# Design review: a minibinder for a bacterial flavin reductase-like protein

A loop tyrosine is the landmark of this site on a bacterial flavin reductase-like domain-containing protein. The starting design, an 81-residue minibinder, meets it with both its first and second helices. All structures and binding effects described here come from computation, and none is an experimental measurement.

Target sequence: MSSINVTDAASERKCDISAADFRHALGHFATGITVISTLDAQGKPYGATVSSFASLSLDPPLIQWSLTTTSYSYPIFSQATHFAVNILASDQEDVSRIFCKPLDRFSHVDSVEGIEGLPLVAGCLGWIECVREREVEAGDHTIFIGRVLRTRVAEKSPLLHWRGAYHPLEVGALS

Starting design: GKFEEYLEYSEWMLKNVLYLLKKWKKEPKSKSLKKQFEIYYNRFRGILGKAYKLDGKNKRVQSMIKQLAEVTKQYKEVLKQ

A model of the two together, with the target as the first chain:
């Protein structure tokens, strides 16, 4: 009997995930957009746009978000004692783009002072202010876990990200 | 591009490195300030190295290399205290 050891092409693709295919699949999971804000070593406002924000625990109240460990933002957040999650509203696509850039981000947005002097982005859908609880290394990323100290929300629609693009929330299908 | 991102980030990190070094020199036995300085310092060196690989002749890169040499000298001096 011929010992044809045919490797299923679909099985090989399942075992050999390219970064491009993985990112493509991940992009189909629609997310909100957040700016994570803190203070640098000199007390200067700093922030970074992320889409990795998620809840983690209700008791104690915890959230999580992540960065590549080699990110420009890593040393700032690794040494920060506190940070805020600024949940962006549908009219804040410009804010999202500002905080994707490496420099002078808070000089281009209105902000207010939160707990511990944290910079909060004005006009957001919501704010979650945290003390940094833990870092967890996971592959090429570090997960930051925050213990929630204060929350506030506003009556606004979210800014969404899906398949590499920003979208407004389409409402009216369910009332 | 990438060069400008590395250059701008290096300059921003250097400002924090200089600030932390000044603070740590006043409290040389502080483990917290030493840790803060070393994290910023090591990241600055890494990113400046990337900028150097792309355009090491750039005047702003060369200026930061000179400042890094001085920072490193002072770092070693504070470690002796």
């Amino acid at each position: 009997m011929s010992s044809i050891n045919v490797t299923d092409a679909a099985s090989e693709r399942k075992c050999d995930i390219s970064a491009a295919d993985f990112r493509h699949a991940l992009g189909h999971f629609a997310t909100g957009i957040t700016v994570i804000s803190t203070l640098d070593a000199q007390g200067k406002p700093y922030g970074a746009t992320v889409s990795s924000f998620a809840s983690l625990s209700l008791d104690p109240p915890l959230i999580q978000w992540s960065l590549t460990t080699t990110s420009y933002s890593y040393p700032i957040f690794s040494q920060a004692t506190h940070f805020a999650v600024n949940i962006l509203a549908s009219d804040q696509e410009d804010v999202s783009r500002i905080f994707c850039k490496p420099l002078d981000r808070f000089s281009h947005v209105d902000s207010v002072e939160g707990i511990e002097g944290l910079p909060l982005v004005a006009g957001c859908l919501g704010w979650i202010e945290c003390v940094r609880e833990r870092e967890v290394e996971a592959g090429d990323h570090t997960i930051f876990i925050g213990r929630v100290l204060r929350t506030r929300v506003a009556e606004k629609s979210p800014l969404l990200h899906w398949r590499g693009a920003y979208h407004p929330l389409e409402v009216g299908a369910l009332s | 591009g990438k060069f400008e991102e590395y250059l701008e980030y290096s300059e921003w990190m250097l400002k924090n490195v200089l600030y932390l070094l000044k603070k740590w020199k006043k409290e040389p036995k502080s483990k917290s300030l030493k840790k803060q300085f070393e994290i910023y310092y090591n990241r600055f060196r890494g990113i400046l190295g990337k900028a150097y690989k792309l355009d090491g002749k750039n005047k702003r890169v060369q200026s930061m290399i000179k400042q890094l040499a001085e920072v490193t000298k002072q770092y070693k001096e504070v470690l002796k205290q």

That tyrosine is the target's Tyr72. The binder's first helix also reaches target residues Asp40 to Gln42 and Leu103, while its second lies against the target helix carrying Pro75 and Gln79. Every replacement is in the binder, and each mutant is compared with the parent sequence, meaning the best design so far.

1. Asn16 to Asp alters a first-helix residue that hydrogen bonds to the target's Asp40 and the backbone of Ala41. Predicted binding is reduced. The mutant cannot be placed reliably on the target, plausibly because aspartate gives up the amide's hydrogen bond donor and brings a negative charge up to Asp40.

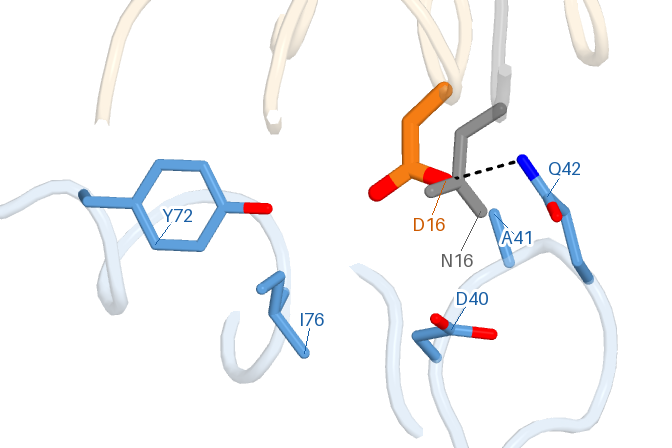
Asn16 to Asp, with the old side chain in gray, the new one in orange, and target residues including Asp40, Ala41 and Gln42 in blue. In every panel, a dashed line is a polar contact in that particular model; the text goes by what most predictions agree on, which may be fewer bonds.

2. Leu20 to Lys replaces a first-helix side chain resting on the target's Ala41. The mutant scores below the parent sequence. No dependable bound arrangement emerges, and a charged side chain may be a poor partner for alanine's methyl group.

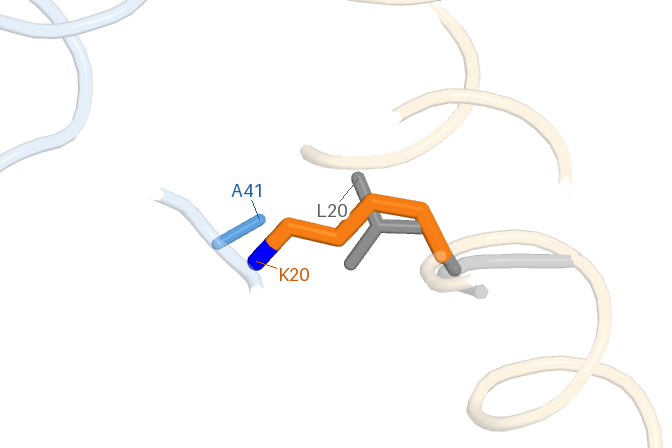
Leu20 to Lys near target Ala41, with the mutant overlaid on the earlier design's pose.

3. Tyr19 to Val removes a first-helix ring that lies against the target's Ala41 and Gln42. This is predicted to boost binding, and Val19 is carried forward. Valine touches Gln42 alone, and binder Ile47 leaves target Tyr72. These losses do not explain the gain, though a compact side chain may fit more easily beside the loop.

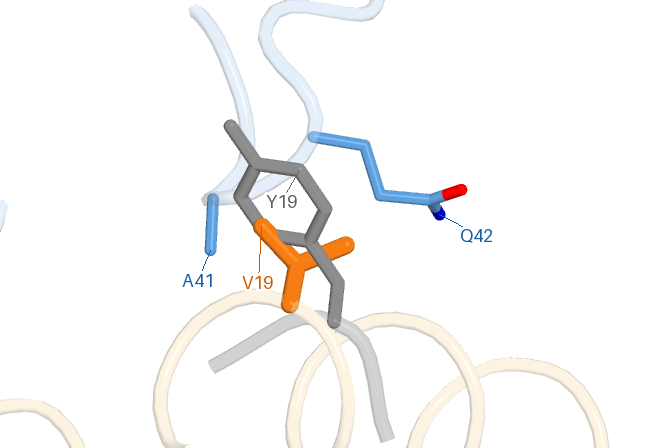
Tyr19 to Val beside target Ala41 and Gln42.

4. Trp12 to Glu and Arg43 to Phe come together. On the first helix, Trp12 hydrogen bonds to the target's Asp40 and contacts Tyr46, Ile76 and Leu103. On the second, Arg43 hydrogen bonds to the target backbone from Thr69 to Ser71 and touches Thr70 and Pro75. Predicted binding is improved, and both replacements enter the parent sequence. Glu12 keeps the Leu103 contact, forms a salt bridge with target Lys44 and hydrogen bonds to Gln42, but sits near the like charge of Asp40. Phe43 lies against target Thr70, Tyr74 and Pro75, a surface that plausibly suits an aromatic ring. This mutant alone cannot assign credit to either replacement.

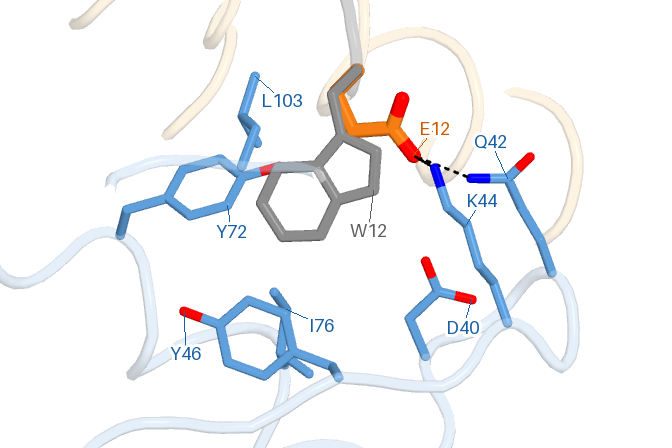
Trp12 to Glu among target Asp40, Gln42, Lys44, Tyr46, Ile76 and Leu103.

5. Val19 to Tyr restores the ring where valine now touches the target's Ala41 and Gln42. The mutant scores below the parent sequence, so valine stays. Tyrosine reaches the same residues, but binder Glu12 and Lys15 lose their contacts with Gln42, which suggests that its bulk unsettles its neighbors.

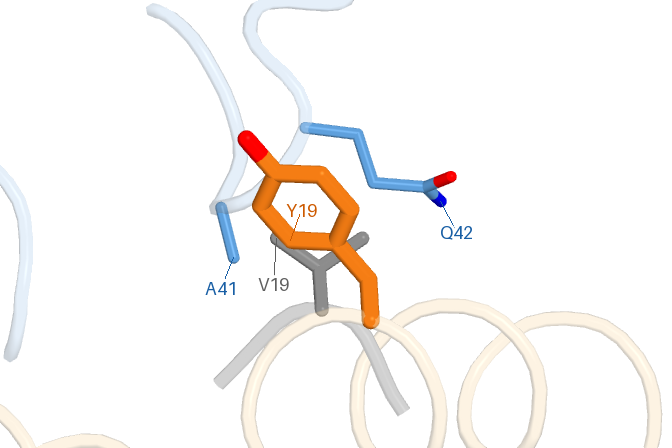
Val19 to Tyr next to target Ala41 and Gln42.

6. Asn16 to Thr shortens a side chain that now sits against the target's Asp40 and Ala41 and hydrogen bonds to the backbone of Ala41 and Gln42. Predicted binding is sharply reduced. Threonine makes only a hydrogen bond to Gln42, and binder Glu12 loses its salt bridge. The branched side chain probably cannot reach the loop backbone as asparagine does.

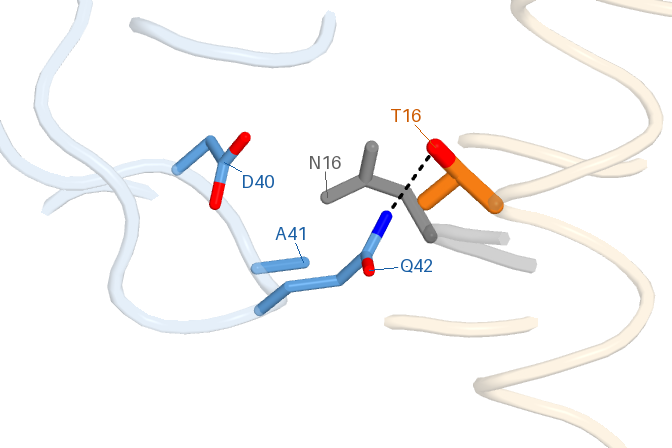
Asn16 to Thr with target Asp40, Ala41 and Gln42.

7. Lys15 to His and Leu20 to Phe change first-helix residues that touch the target's Gln42 and Ala41, respectively. Together they are predicted to diminish binding greatly. The modelled complex is too uncertain to interpret. The rings may crowd the loop, but neither can be blamed separately.

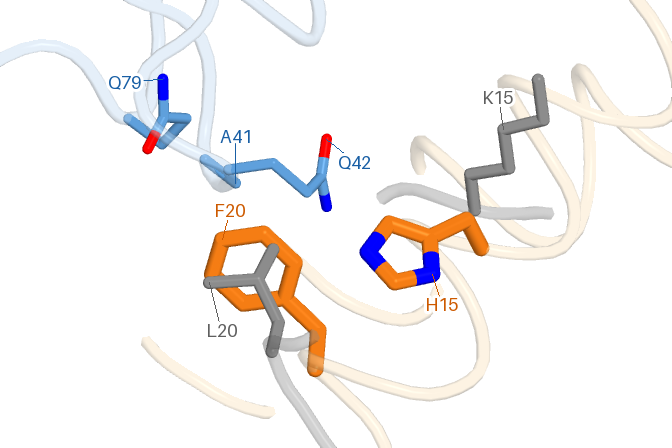
Lys15 to His and Leu20 to Phe near target Ala41, Gln42 and Gln79.

8. Val19 to Ile adds a carbon to the side chain contacting the target's Ala41 and Gln42. Predicted binding is reduced. Isoleucine keeps both partners, while binder Glu12 slips off target Leu103. The contacts offer little explanation, though the result agrees with tyrosine in suggesting a preference for less bulk here.

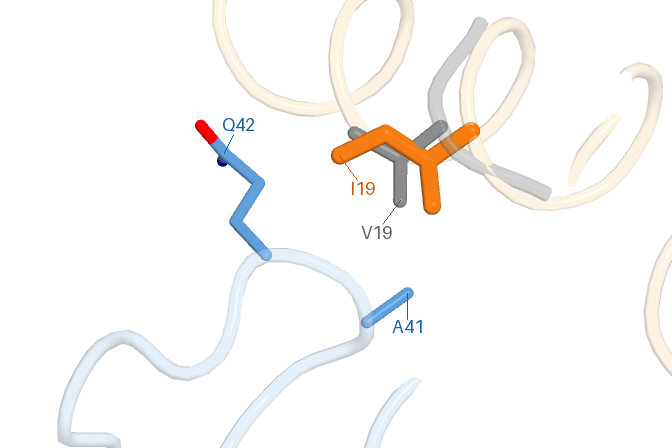
Val19 to Ile beside target Ala41 and Gln42.

9. Asn16 to Gln lengthens the residue that rests on the target's Asp40 and bonds to the backbone of Ala41 and Gln42. This mutant scores far below the parent sequence. Glutamine retains those contacts and adds hydrogen bonds to the Asp40 and Gln42 side chains, but binder Glu12 loses its links to target Gln42 and Lys44. Accommodating the longer, more flexible amide may cost more than the added bonds return.

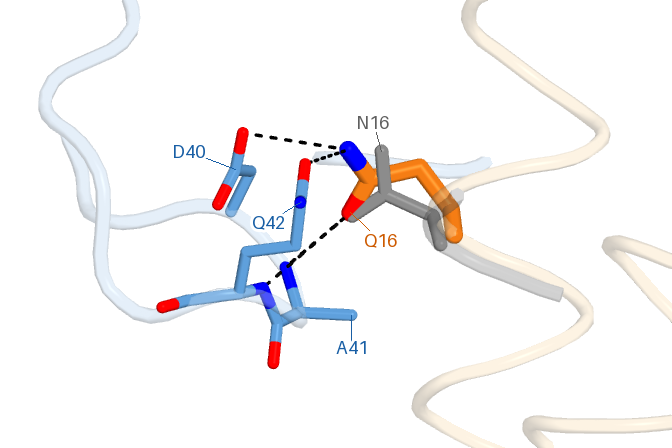
Asn16 to Gln with target Asp40, Ala41 and Gln42.

10. Asn16 to Arg puts a positive charge in place of the amide lying against the target's Asp40 and the adjoining loop backbone. It is predicted to diminish binding severely. No trustworthy placement is found, and arginine is probably too long for this spot even though its charge complements Asp40.

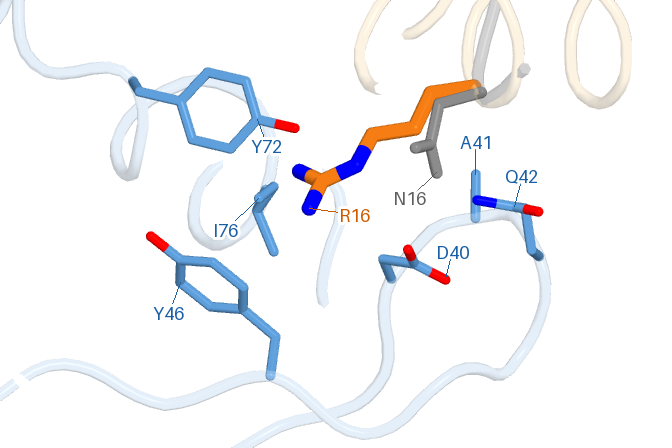
Asn16 to Arg overlaid on the earlier design's pose, near target Asp40, Ala41, Gln42 and Tyr46.

11. Tyr40 to Leu replaces a second-helix ring in contact with the target's Pro75, Ile76 and Gln79. The mutant scores above the parent sequence and takes its place. Leucine touches only Pro75, while binder Asn16 gains a hydrogen bond to target Asp40. The smaller hydrophobic residue may let the first helix settle more favorably.

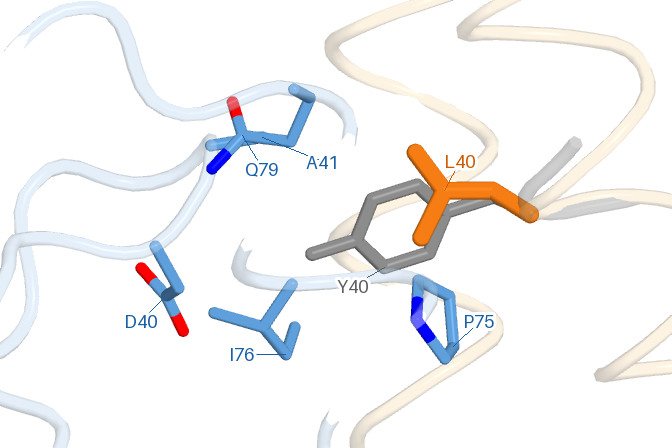
Binder Tyr40 to Leu among target Asp40, Ala41, Pro75, Ile76 and Gln79.

12. Asn16 to Tyr introduces a ring where asparagine now hydrogen bonds to the target's Asp40 and the Ala41 backbone. Predicted binding is greatly reduced. Tyrosine still bonds to Asp40 and reaches Ile76, but the backbone bond disappears and the binder shifts. Its Tyr9 stops packing against target Tyr72, and its Lys35 forms a salt bridge with target Glu137. The ring appears to push the binder out of position.

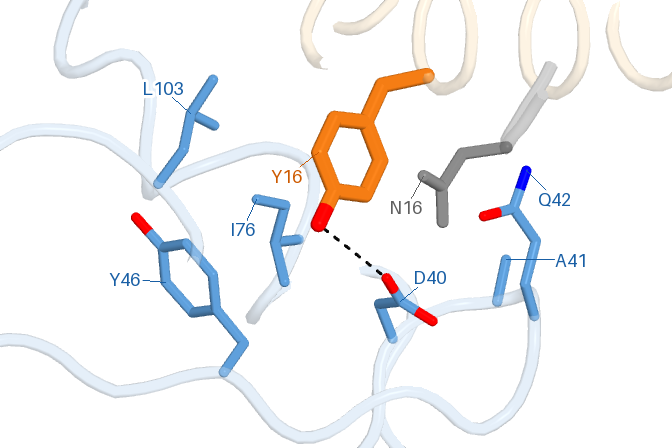
Asn16 to Tyr among target Asp40, Ala41, Gln42, Tyr46, Ile76 and Leu103.

13. Asn16 to Arg, now alongside binder Leu40, replaces the amide bonded to the target's Asp40 and Ala41. The mutant scores far below the parent sequence. Its position on the target is again unresolved, suggesting that the smaller residue at binder position 40 does not make room for arginine.

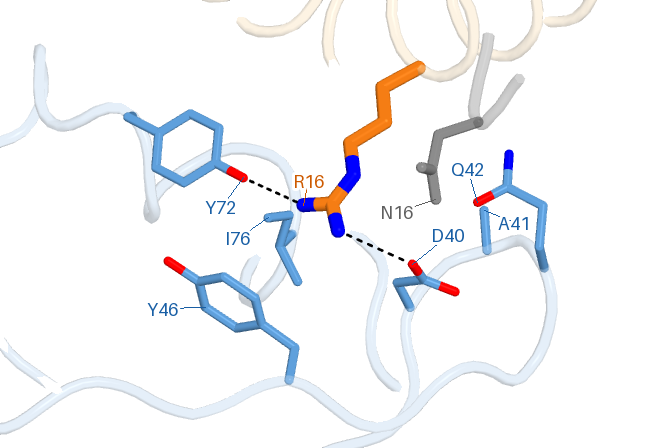
Asn16 to Arg near target Asp40, Ala41, Gln42, Tyr46, Tyr72 and Ile76.

14. Ile39 to Tyr changes a second-helix residue seated on the target's Tyr74, Pro75 and Ser78. The replacement is predicted to diminish binding strongly. Only the Tyr74 contact survives, so the long, flat ring probably follows this helical surface less closely than branched isoleucine.

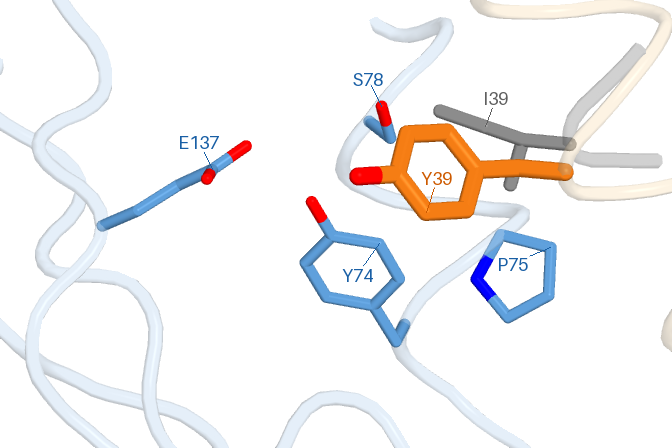
Ile39 to Tyr with target Tyr74, Pro75, Ser78 and Glu137.

15. Asn16 to Gln, also alongside binder Leu40, extends the side chain that hydrogen bonds to the target's Asp40 and the Ala41 backbone. Predicted binding is steeply reduced. Glutamine touches both residues but bonds to neither, which again points to side-chain length as the likely problem.

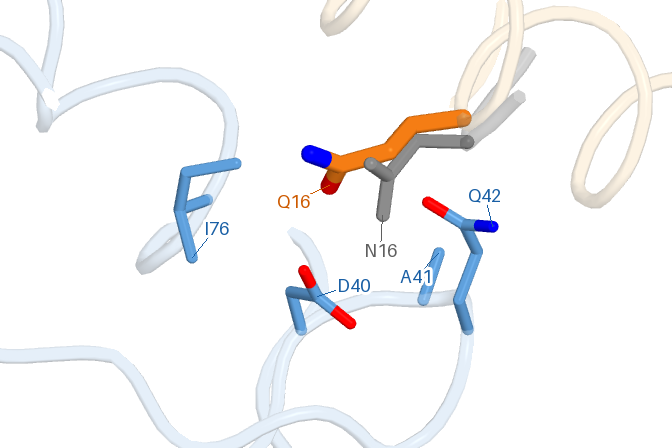
Asn16 to Gln beside target Asp40, Ala41, Gln42 and Ile76.

16. Glu12 to Trp exchanges a carboxylate that pairs with the target's Lys44, hydrogen bonds to Gln42 and lies close to Asp40. This is predicted to boost binding, and Trp12 is kept. The indole hydrogen bonds to Asp40 and contacts target Tyr46, Ile76 and Leu103, although binder Asn16 loses its own bond to Asp40. Covering this hydrophobic patch and removing the charge repulsion probably outweigh the lost salt bridge. By inference, the gain in mutant 4 comes from Phe43.

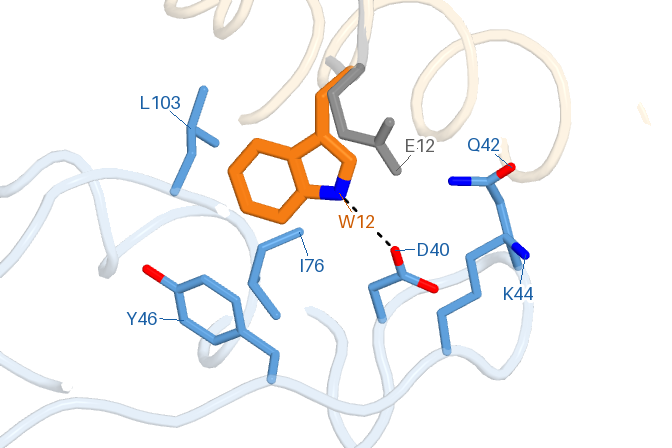
Glu12 to Trp among target Asp40, Gln42, Lys44, Tyr46, Ile76 and Leu103.

Mutant 16 is the best design overall. It scores far above the start, has a confidently predicted interface, and carries three net replacements: Tyr19 to Val, Tyr40 to Leu and Arg43 to Phe.

Final design: GKFEEYLEYSEWMLKNVLVLLKKWKKEPKSKSLKKQFEILYNFFRGILGKAYKLDGKNKRVQSMIKQLAEVTKQYKEVLKQ

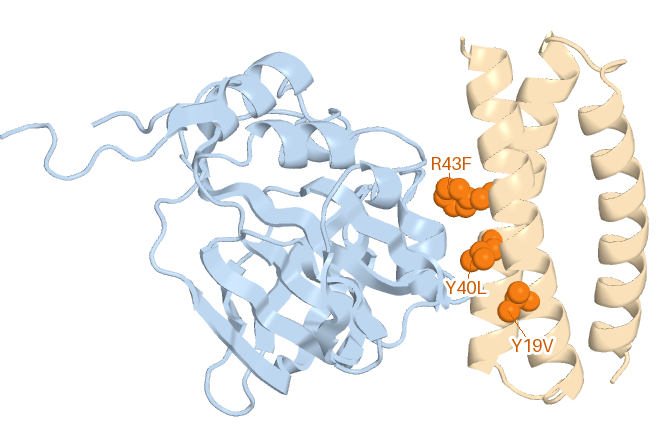
The whole final complex, with the target in pale blue, the binder in pale orange and the side chains that differ from the start as orange spheres.

On the binder's first helix, the predictions favor a short, neutral amide at position 16, where asparagine bonds to the backbone of target Ala41 and outranks Asp, Thr, Gln, Arg and Tyr. They favor tryptophan at 12, which serves both the target's Asp40 and the hydrophobic patch beside it. Against the target's Ala41 and Gln42 loop, they prefer compact valine at 19 and leucine at 20. Binder Tyr9 and Ile47 contact target Tyr72, but their importance is untested.

On the second helix, the predictions favor hydrophobic side chains around target Pro75: isoleucine at 39, leucine at 40 and probably phenylalanine at 43. They argue against tyrosine at 19, 39 or 40, lysine at 20, and changes of length or charge at 16. In these models, a side chain that fits the available space often does better than one that makes more contacts.